Student: The target is the uncharacterized protein YqkB from Bacillus subtilis: MNIHVTDAAKQALQQAFDANPGKKAQLRYDAEGCGCAVSGVPTIWLAEELTGQCEQLETNGIPLYIQSSQKVFFDDQMTIDYNEKAKTLALKSPAEMLSPRMSILVK

The starting antibody Fv is: VH: EVQLVESGAEVKKPGSSVKVSCKASGYTSKKPPIHWVRQAPGQGLEWMGGIILEDDSPYYAQKFQGRVTITADESTSTAYMELSSLRSEDTAVYYCARANPFSPFTLRVWGQGTTVTVSS VL: QSALTQPASVSGSLGQSVTISCTGTSSDWEGGEAVSWYQQHPGKAPNLMIYEDDSSFGVSNRFSGSKSGNTASLTISGLQAEDEADYYCSSWEDDHHVVFGGGTKLTVL

The two are predicted to dock like this:
Amino acid sequence: MNIHVTDAAKQALQQAFDANPGKKAQLRYDAEGCGCAVSGVPTIWLAEELTGQCEQLETNGIPLYIQSSQKVFFDDQMTIDYNEKAKTLALKSPAEMLSPRMSILVK
Amino acid sequence: EVQLVESGAEVKKPGSSVKVSCKASGYTSKKPPIHWVRQAPGQGLEWMGGIILEDDSPYYAQKFQGRVTITADESTSTAYMELSSLRSEDTAVYYCARANPFSPFTLRVWGQGTTVTVSS
Amino acid sequence: QSALTQPASVSGSLGQSVTISCTGTSSDWEGGEAVSWYQQHPGKAPNLMIYEDDSSFGVSNRFSGSKSGNTASLTISGLQAEDEADYYCSSWEDDHHVVFGGGTKLTVL
């Protein structure tokens, strides 16, 4: 699994890292935040400890982890971009926009 | 590029079954939500069912409950839809369509359609 | 059967704009469920045009979607001959079921 992070998305992530020293970033399929949803959404968790059995993702310089059991929800190649209109991250594959709005949640 | 290729057209007699295959190519996700939609001649789109959630549980439209079986073979990237007890009203084009796990009800990629004709 | 109501047909002239409505009558809209729009030319598979408020990847910005209350709208500006097609709205119900509107035939005059 390989993730390219655009320069704009790196800036947003770096601001979040600087505000949360000692925390690690984890890409998650997050089902917890919506009582109405039948599916999870992609989310970046910043937490002091990683949840479950995690592995480090192949990125272009951003330290990012994923829980191995959640890899099935994601494409093998993805891009994390920044959505200037929404002021959030976005998650893409080569073929499609996976999520136009991806939140960073501090735990 | 993700493509969905369905099996060829079929002519069936009333009371028989049909099994349509849907093979994904260029697909990188391991467990994409897969839906089946049919369209009778001159009619609108009608959802039949799909494998939508991460646990591979199929969900069926009430109209087809008991007659439709939807399965997937991850090793071959192929989904199947089997419709039993065929009637002339089942004459339609049968589409498979794919979503992604984050928006499992948005049908982003469609197969070319499989024409099933039910006639005596 | 269908919880989504569309007009059977709409028409517009080349270069003008048209709006196709899609009205829900159930809780599937009140929970904030996304609305999708599909275009279908004769003999072809449907094609995703609108996902939520955004045009689908590679779709012209002449196509835009909006939603207010229990009514979603597809607006097509600068009508072209190739826009003549059938258009379906879609959403989902609380129990994991996809619903389609009845479809709208767009005629370009």

Tutor: All structures and outcomes here are model predictions, untested by experiment.

Student: The first step is L:p.Glu52Asp/L:p.Trp92Ile, numbering each chain sequentially (H: heavy, L: light, target unprefixed). L:Glu52 forms a salt bridge with target Arg101, and L:Trp92 rests on Val38. How would you describe the impact on binding?

Tutor: Slightly positive, most likely, so this becomes the parent. L:Asp52 has no steady contact here and L:Ile92 only grazes Val38, leaving the gain unexplained.

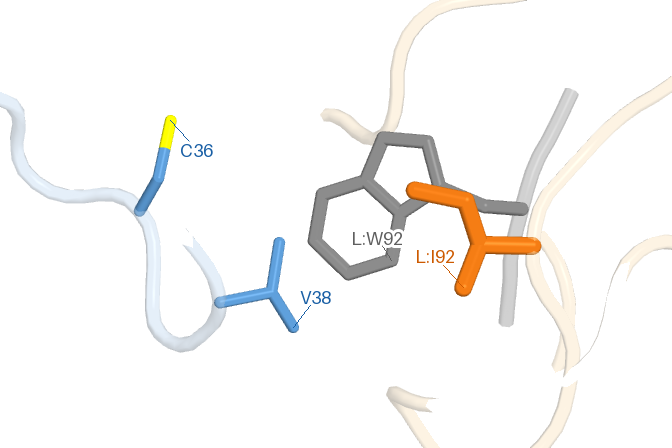
L:p.Trp92Ile near target Cys36 and Val38, with the old side chain gray, the new orange and target residues blue. Only one of the repeated predictions is pictured each time, with dashes for its possible hydrogen bonds; the text follows the consensus of the predictions, so the two can differ.

Student: H:Glu54 in CDR-H2 touches target Phe73, while H:Phe102 in CDR-H3 nestles among Tyr29, Val41, Pro42, Phe74, Leu91 and Leu98. How does H:p.Glu54Ile/H:p.Phe102Glu compare with the parent?

Tutor: It probably underperforms by far. No reliable pose emerges, plausibly because burying a carboxylate in that hydrophobic pocket is costly.

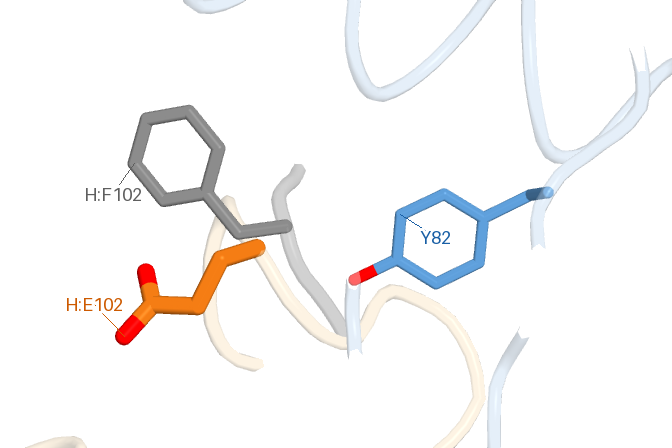
H:p.Phe102Glu with target Tyr82, the old binder overlaid on the new pose.

Student: H:Arg108 in CDR-H3 pairs with target Glu96 and hydrogen-bonds to the Met97 backbone. With H:Glu54 still on Phe73, what does H:p.Glu54Phe/H:p.Arg108Asn do to affinity?

Tutor: It lowers predicted affinity. The pose shifts, with H:Phe54 against Tyr29 and Phe73 and H:Asn108 hydrogen-bonding to Glu96. Losing the salt bridge and backbone bond may outweigh the added aromatic packing.

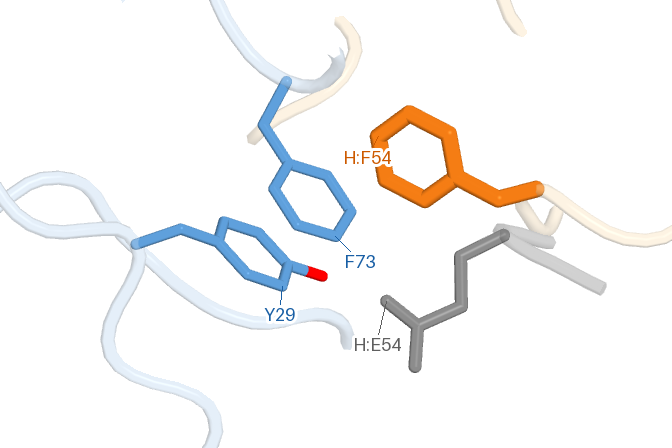
H:p.Glu54Phe beside target Tyr29 and Phe73.

Student: Is H:p.Glu54Leu/H:p.Pro101Ile/H:p.Phe102Leu neutral? The first two old residues lean on target Phe73, and the third fills the pocket.

Tutor: No, it's predicted to be detrimental. H:Leu54 and H:Ile101 both meet Phe73, but the pose shifts and H:Leu102 misses Val41 and Leu91. Leucine may fill the pocket less well than a ring.

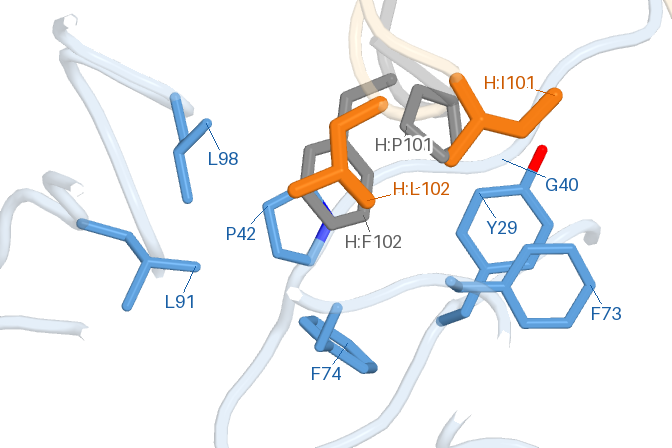
H:p.Pro101Ile/H:p.Phe102Leu among target Tyr29, Phe73, Phe74 and Leu98.

Student: Would H:p.Glu54Val/H:p.Arg108Asn, again altering the contacts with target Phe73, Glu96 and Met97, make binding worse or better?

Tutor: Worse, by prediction. H:Val54 lies against Tyr29 and Phe73, and H:Asn108 keeps only a hydrogen bond to Glu96. Two setbacks now share this asparagine, which casts suspicion on losing the arginine.

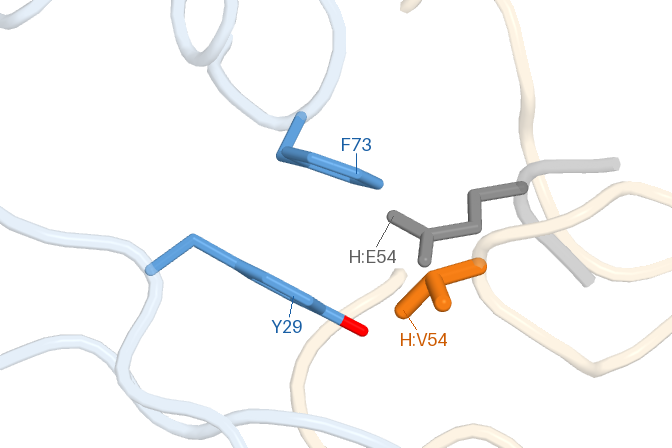
H:p.Glu54Val beside target Tyr29 and Phe73.

Student: H:p.Phe102Leu/H:p.Arg108Tyr replaces both the pocket ring and the arginine holding target Glu96 and Met97. What is the impact?

Tutor: Strongly negative, most likely. The binder cannot be placed with confidence, perhaps because two anchors weaken at once.

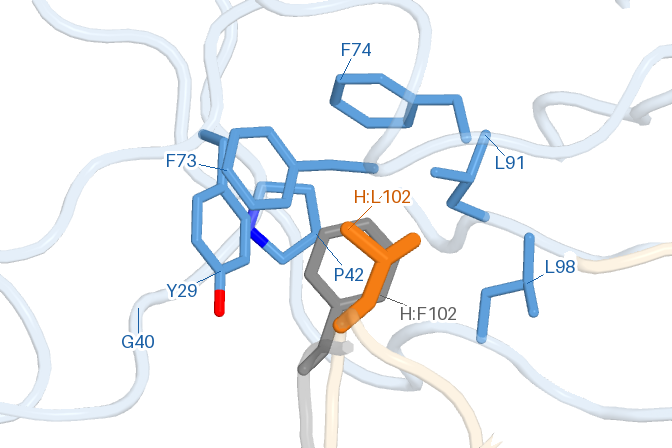
H:p.Phe102Leu among target Tyr29, Pro42, Phe74 and Leu98.

Student: H:Asn100 in CDR-H3 touches target Leu98, and L:Asp54 in CDR-L2 touches target Pro100. Evaluate H:p.Asn100His/L:p.Asp54Tyr against the parent.

Tutor: It probably falls far short, with no trustworthy pose. Either larger side chain could crowd the interface.

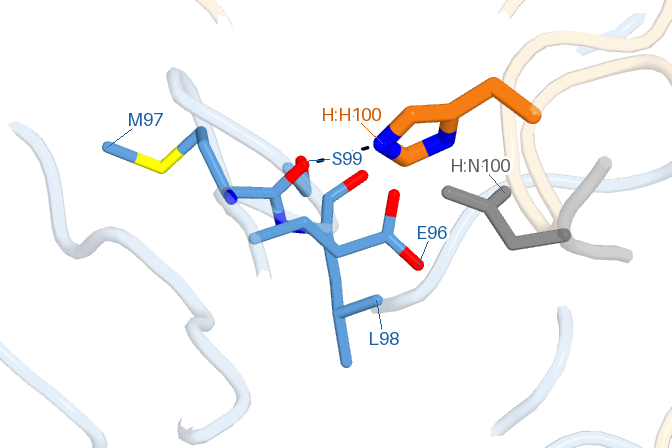
H:p.Asn100His near target Glu96, Met97, Leu98 and Ser99.

Student: What does H:p.Glu54Leu/H:p.Pro101Ile/L:p.Gly31Asp do to affinity? Both heavy positions contact target Phe73, while L:Gly31 in CDR-L1 has no steady partner.

Tutor: It raises predicted affinity, giving a new parent. H:Leu54 sits on Phe73, H:Ile101 reaches Tyr29 and Phe73, and L:Asp31 stays free. Nonpolar side chains plausibly suit this aromatic patch. The same pair lost ground alongside H:Leu102, suggesting that leucine was the liability, although L:Asp31 also differs.

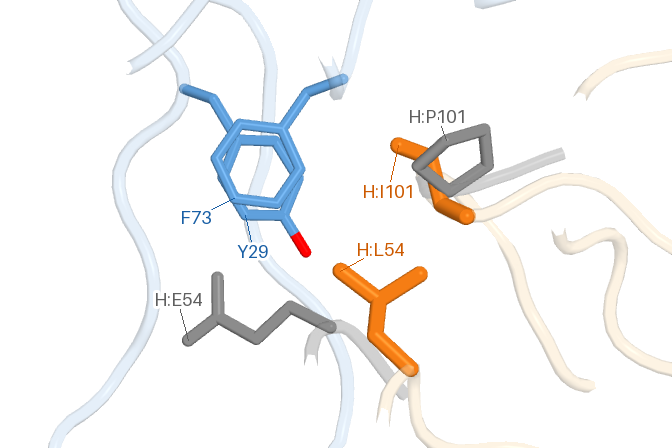
H:p.Glu54Leu/H:p.Pro101Ile beside target Tyr29 and Phe73.

Student: In this parent, L:Asp52 forms a salt bridge with target Arg101, and H:Arg108 still holds Glu96 and Met97. Is H:p.Arg108Thr/L:p.Asp52Glu neutral?

Tutor: No, it's probably detrimental, though this prediction is less certain. H:Thr108 hydrogen-bonds to Glu96 and L:Glu52 has no lasting contact, so the missing salt bridges may be responsible.

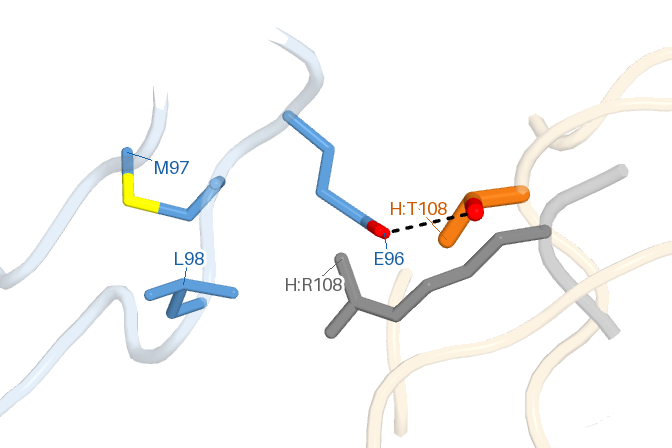
H:p.Arg108Thr near target Glu96, Met97 and Leu98.

Student: H:Asn100 now only brushes target Glu96, Met97 and Leu98, and L:Glu93 in CDR-L3 has no steady contact. Would H:p.Asn100His/L:p.Glu93Ala make binding worse or better?

Tutor: Neither, by prediction, so the parent stays. H:His100 hydrogen-bonds to Asp75 and rests on Leu98, but losses elsewhere, including H:Ile101 against Phe73, may offset that.

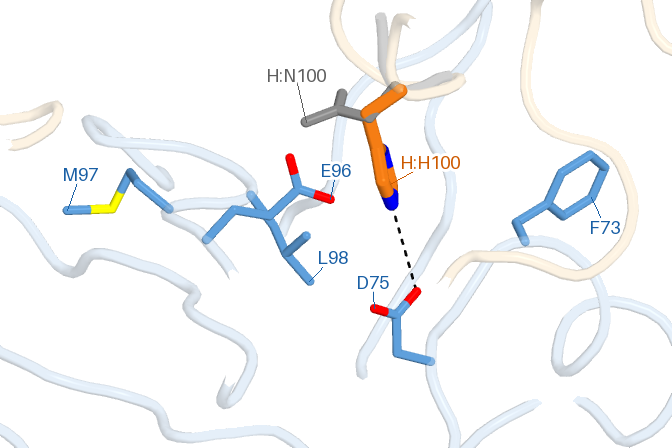
H:p.Asn100His among target Phe73, Asp75 and Leu98.

Student: H:p.Asp55Phe/H:p.Asn100His replaces that same loosely engaged asparagine and a CDR-H2 aspartate without a steady partner. How would you describe the impact?

Tutor: Positive, most likely, and both carry forward. H:His100 again engages target Asp75 and Leu98, H:Phe55 skims Tyr29 and Ser39, and H:Phe102 gains Phe73. Histidine's ring can both hydrogen-bond and pack, but it brought no net gain in the previous step, so the combination may matter.

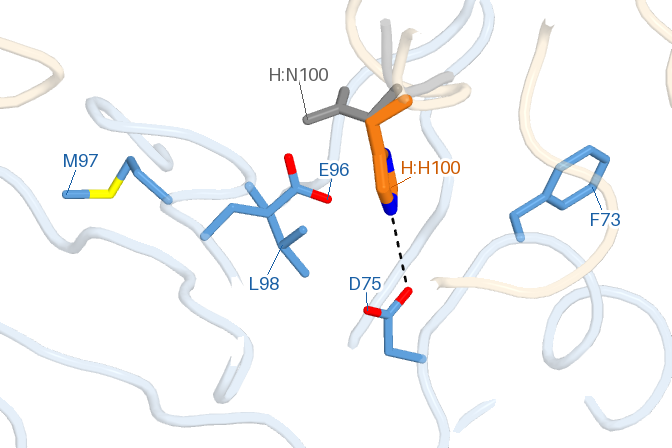
H:p.Asn100His with target Asp75, Glu96 and Leu98.

Student: L:Asp52 pairs with target Arg101, while L:His96 in CDR-L3 has no steady contact. Evaluate L:p.Asp52Glu/L:p.His96Asn against the new parent.

Tutor: It probably matches the parent, which is retained. L:Glu52 keeps the salt bridge and L:Asn96 stays unengaged, so either acid seems to serve here.

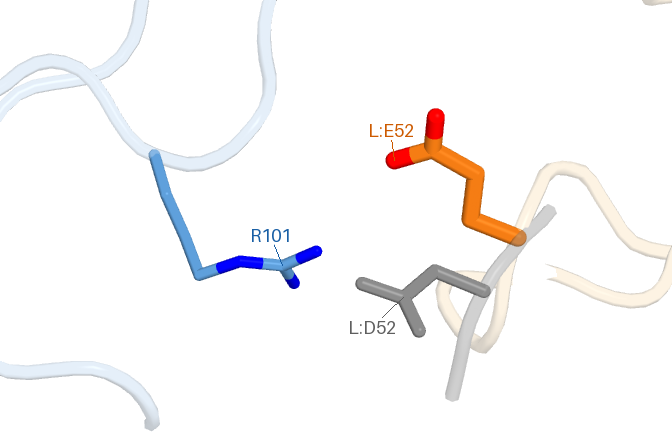
L:p.Asp52Glu beside target Arg101.

Student: H:Ile101 lies on target Phe73, and H:Pro104 on Ser39. What does H:p.Ile101His/H:p.Pro104Leu do to affinity?

Tutor: It sharply lowers predicted affinity, leaving no dependable pose. A polar ring may suit the patch poorly, or removing proline may loosen CDR-H3.

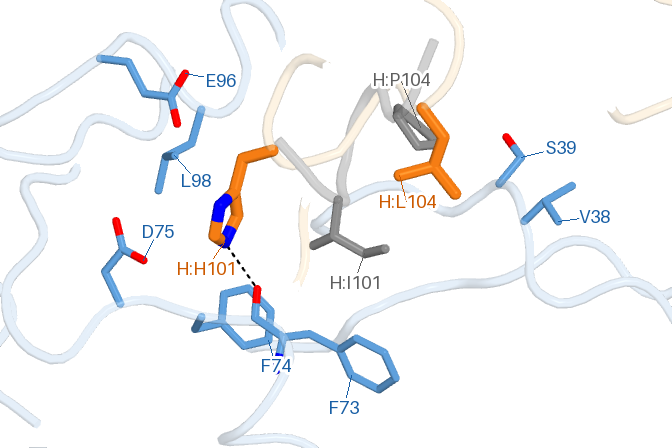
H:p.Ile101His/H:p.Pro104Leu near target Val38, Ser39 and Phe73.

Student: Is H:p.Arg108Lys/L:p.Asp52Ile neutral? The arginine grips target Glu96 and Met97, and the aspartate pairs with Arg101.

Tutor: No, it's predicted to be highly detrimental, and the pose is uncertain. Isoleucine cannot form a salt bridge, and lysine, though positive, may not bond to two partners as arginine's forked tip does.

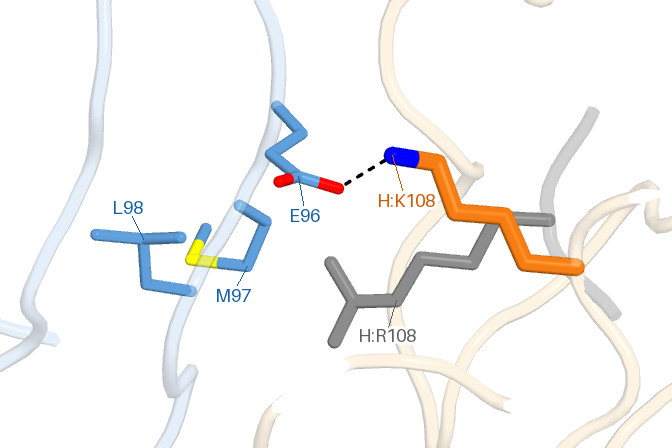
H:p.Arg108Lys near target Glu96, Met97 and Leu98.

Student: H:Tyr27 in CDR-H1 grazes target Ala95, next to H:Arg108's partners Glu96 and Met97. Would H:p.Tyr27Arg/H:p.Arg108Tyr make binding worse or better?

Tutor: Much worse, as modelled. H:Arg27 still grazes Ala95. H:Tyr108 keeps the Glu96 packing and Met97 backbone bond but loses the salt bridge, suggesting that charge matters. H:Leu54 also comes away from Val72 and Phe73.

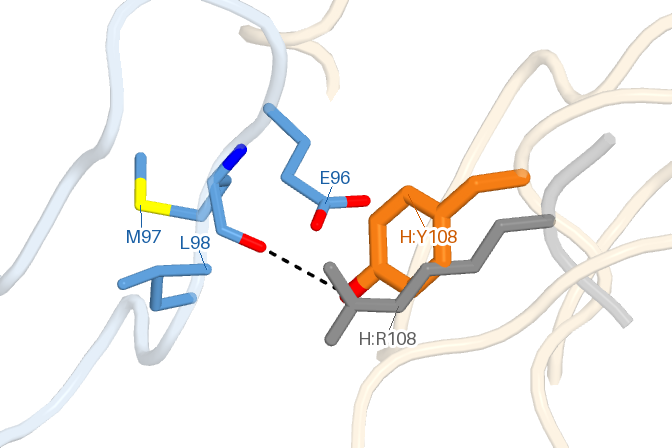
H:p.Arg108Tyr near target Glu96, Met97 and Leu98.

Student: H:Lys30 in CDR-H1 just reaches target Asp76, L:Asp52 pairs with Arg101, and L:His96 is free. What is the impact of H:p.Lys30Arg/L:p.Asp52Glu/L:p.His96Asn?

Tutor: Very negative, most likely, with no convincing pose. The light substitutions together were neutral on this parent, which implicates H:Arg30, although the lysine's faint contact doesn't explain why.

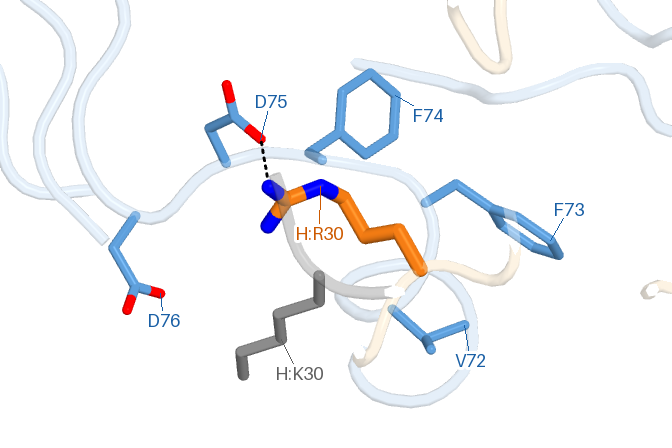
H:p.Lys30Arg beside target Val72 through Asp76.

Student: H:Phe102 occupies the pocket, H:Phe105 now lacks a steady contact, and L:Asp53 pairs with target Arg101. How does H:p.Phe102Trp/H:p.Phe105Val/L:p.Asp53Glu compare with the parent?

Tutor: It probably underperforms badly, and its placement is unresolved. Tryptophan may be too bulky for the pocket, though the other substitutions could contribute.

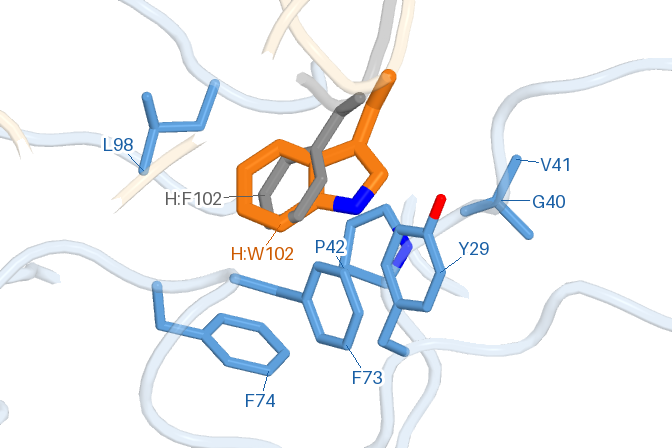
H:p.Phe102Trp among target Tyr29, Pro42, Phe73 and Phe74.

Student: H:Lys30 brushes target Asp76, H:Arg98 in CDR-H3 forms a salt bridge with Glu96, and H:His100 engages Asp75 and Leu98. What does H:p.Lys30His/H:p.Arg98Tyr/H:p.His100Leu do to affinity?

Tutor: It greatly lowers predicted affinity, with no reliable pose. Removing positive charges and a hydrogen bond plausibly suits this acidic stretch poorly.

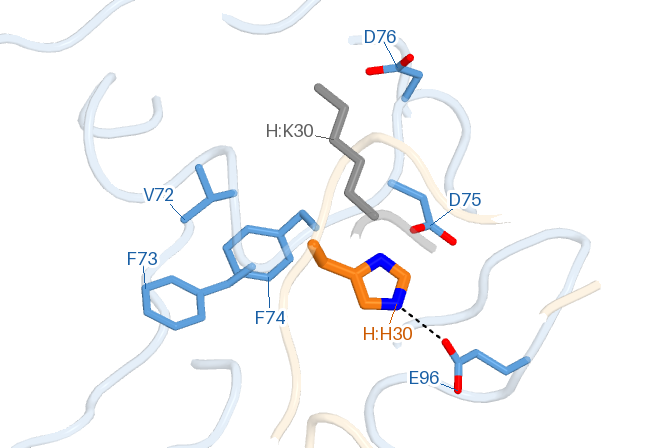
H:p.Lys30His near target Phe73, Asp75, Asp76 and Glu96.

Student: Which design is best overall?

Tutor: The one carrying H:p.Glu54Leu/H:p.Asp55Phe/H:p.Asn100His/H:p.Pro101Ile and L:p.Gly31Asp/L:p.Glu52Asp/L:p.Trp92Ile. It is predicted to be far better than the start, with moderate confidence in its interface: VH: EVQLVESGAEVKKPGSSVKVSCKASGYTSKKPPIHWVRQAPGQGLEWMGGIILLFDSPYYAQKFQGRVTITADESTSTAYMELSSLRSEDTAVYYCARAHIFSPFTLRVWGQGTTVTVSS VL: QSALTQPASVSGSLGQSVTISCTGTSSDWEDGEAVSWYQQHPGKAPNLMIYDDDSSFGVSNRFSGSKSGNTASLTISGLQAEDEADYYCSSIEDDHHVVFGGGTKLTVL

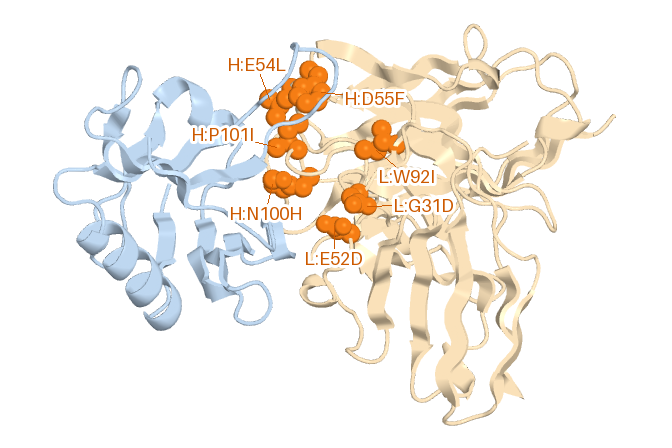
The final complex, with the target pale blue, the binder pale orange and side chains differing from the start as orange spheres.

Student: So what does this target want from a binder?

Tutor: The predictions favor a hydrophobic center flanked by complementary charges. H:Phe102 fills the pocket of target Tyr29, Pro42, Phe73, Phe74 and Leu98, while aliphatic H:Leu54 and H:Ile101 cover Phe73. H:Arg98 and H:Arg108 pair with target Glu96, H:His100 hydrogen-bonds to Asp75, and the acids L:Asp52 and L:Asp53 meet Arg101.

Since substitutions came in groups, individual roles remain inferences. Still, every step replacing H:Phe102, H:Arg108 or H:Lys30 appears to lose ground, even with similar chemistry. The predictions favor keeping those residues, and probably H:Pro104, while avoiding a charged or differently sized side chain in the pocket and the loss of the surrounding salt bridges.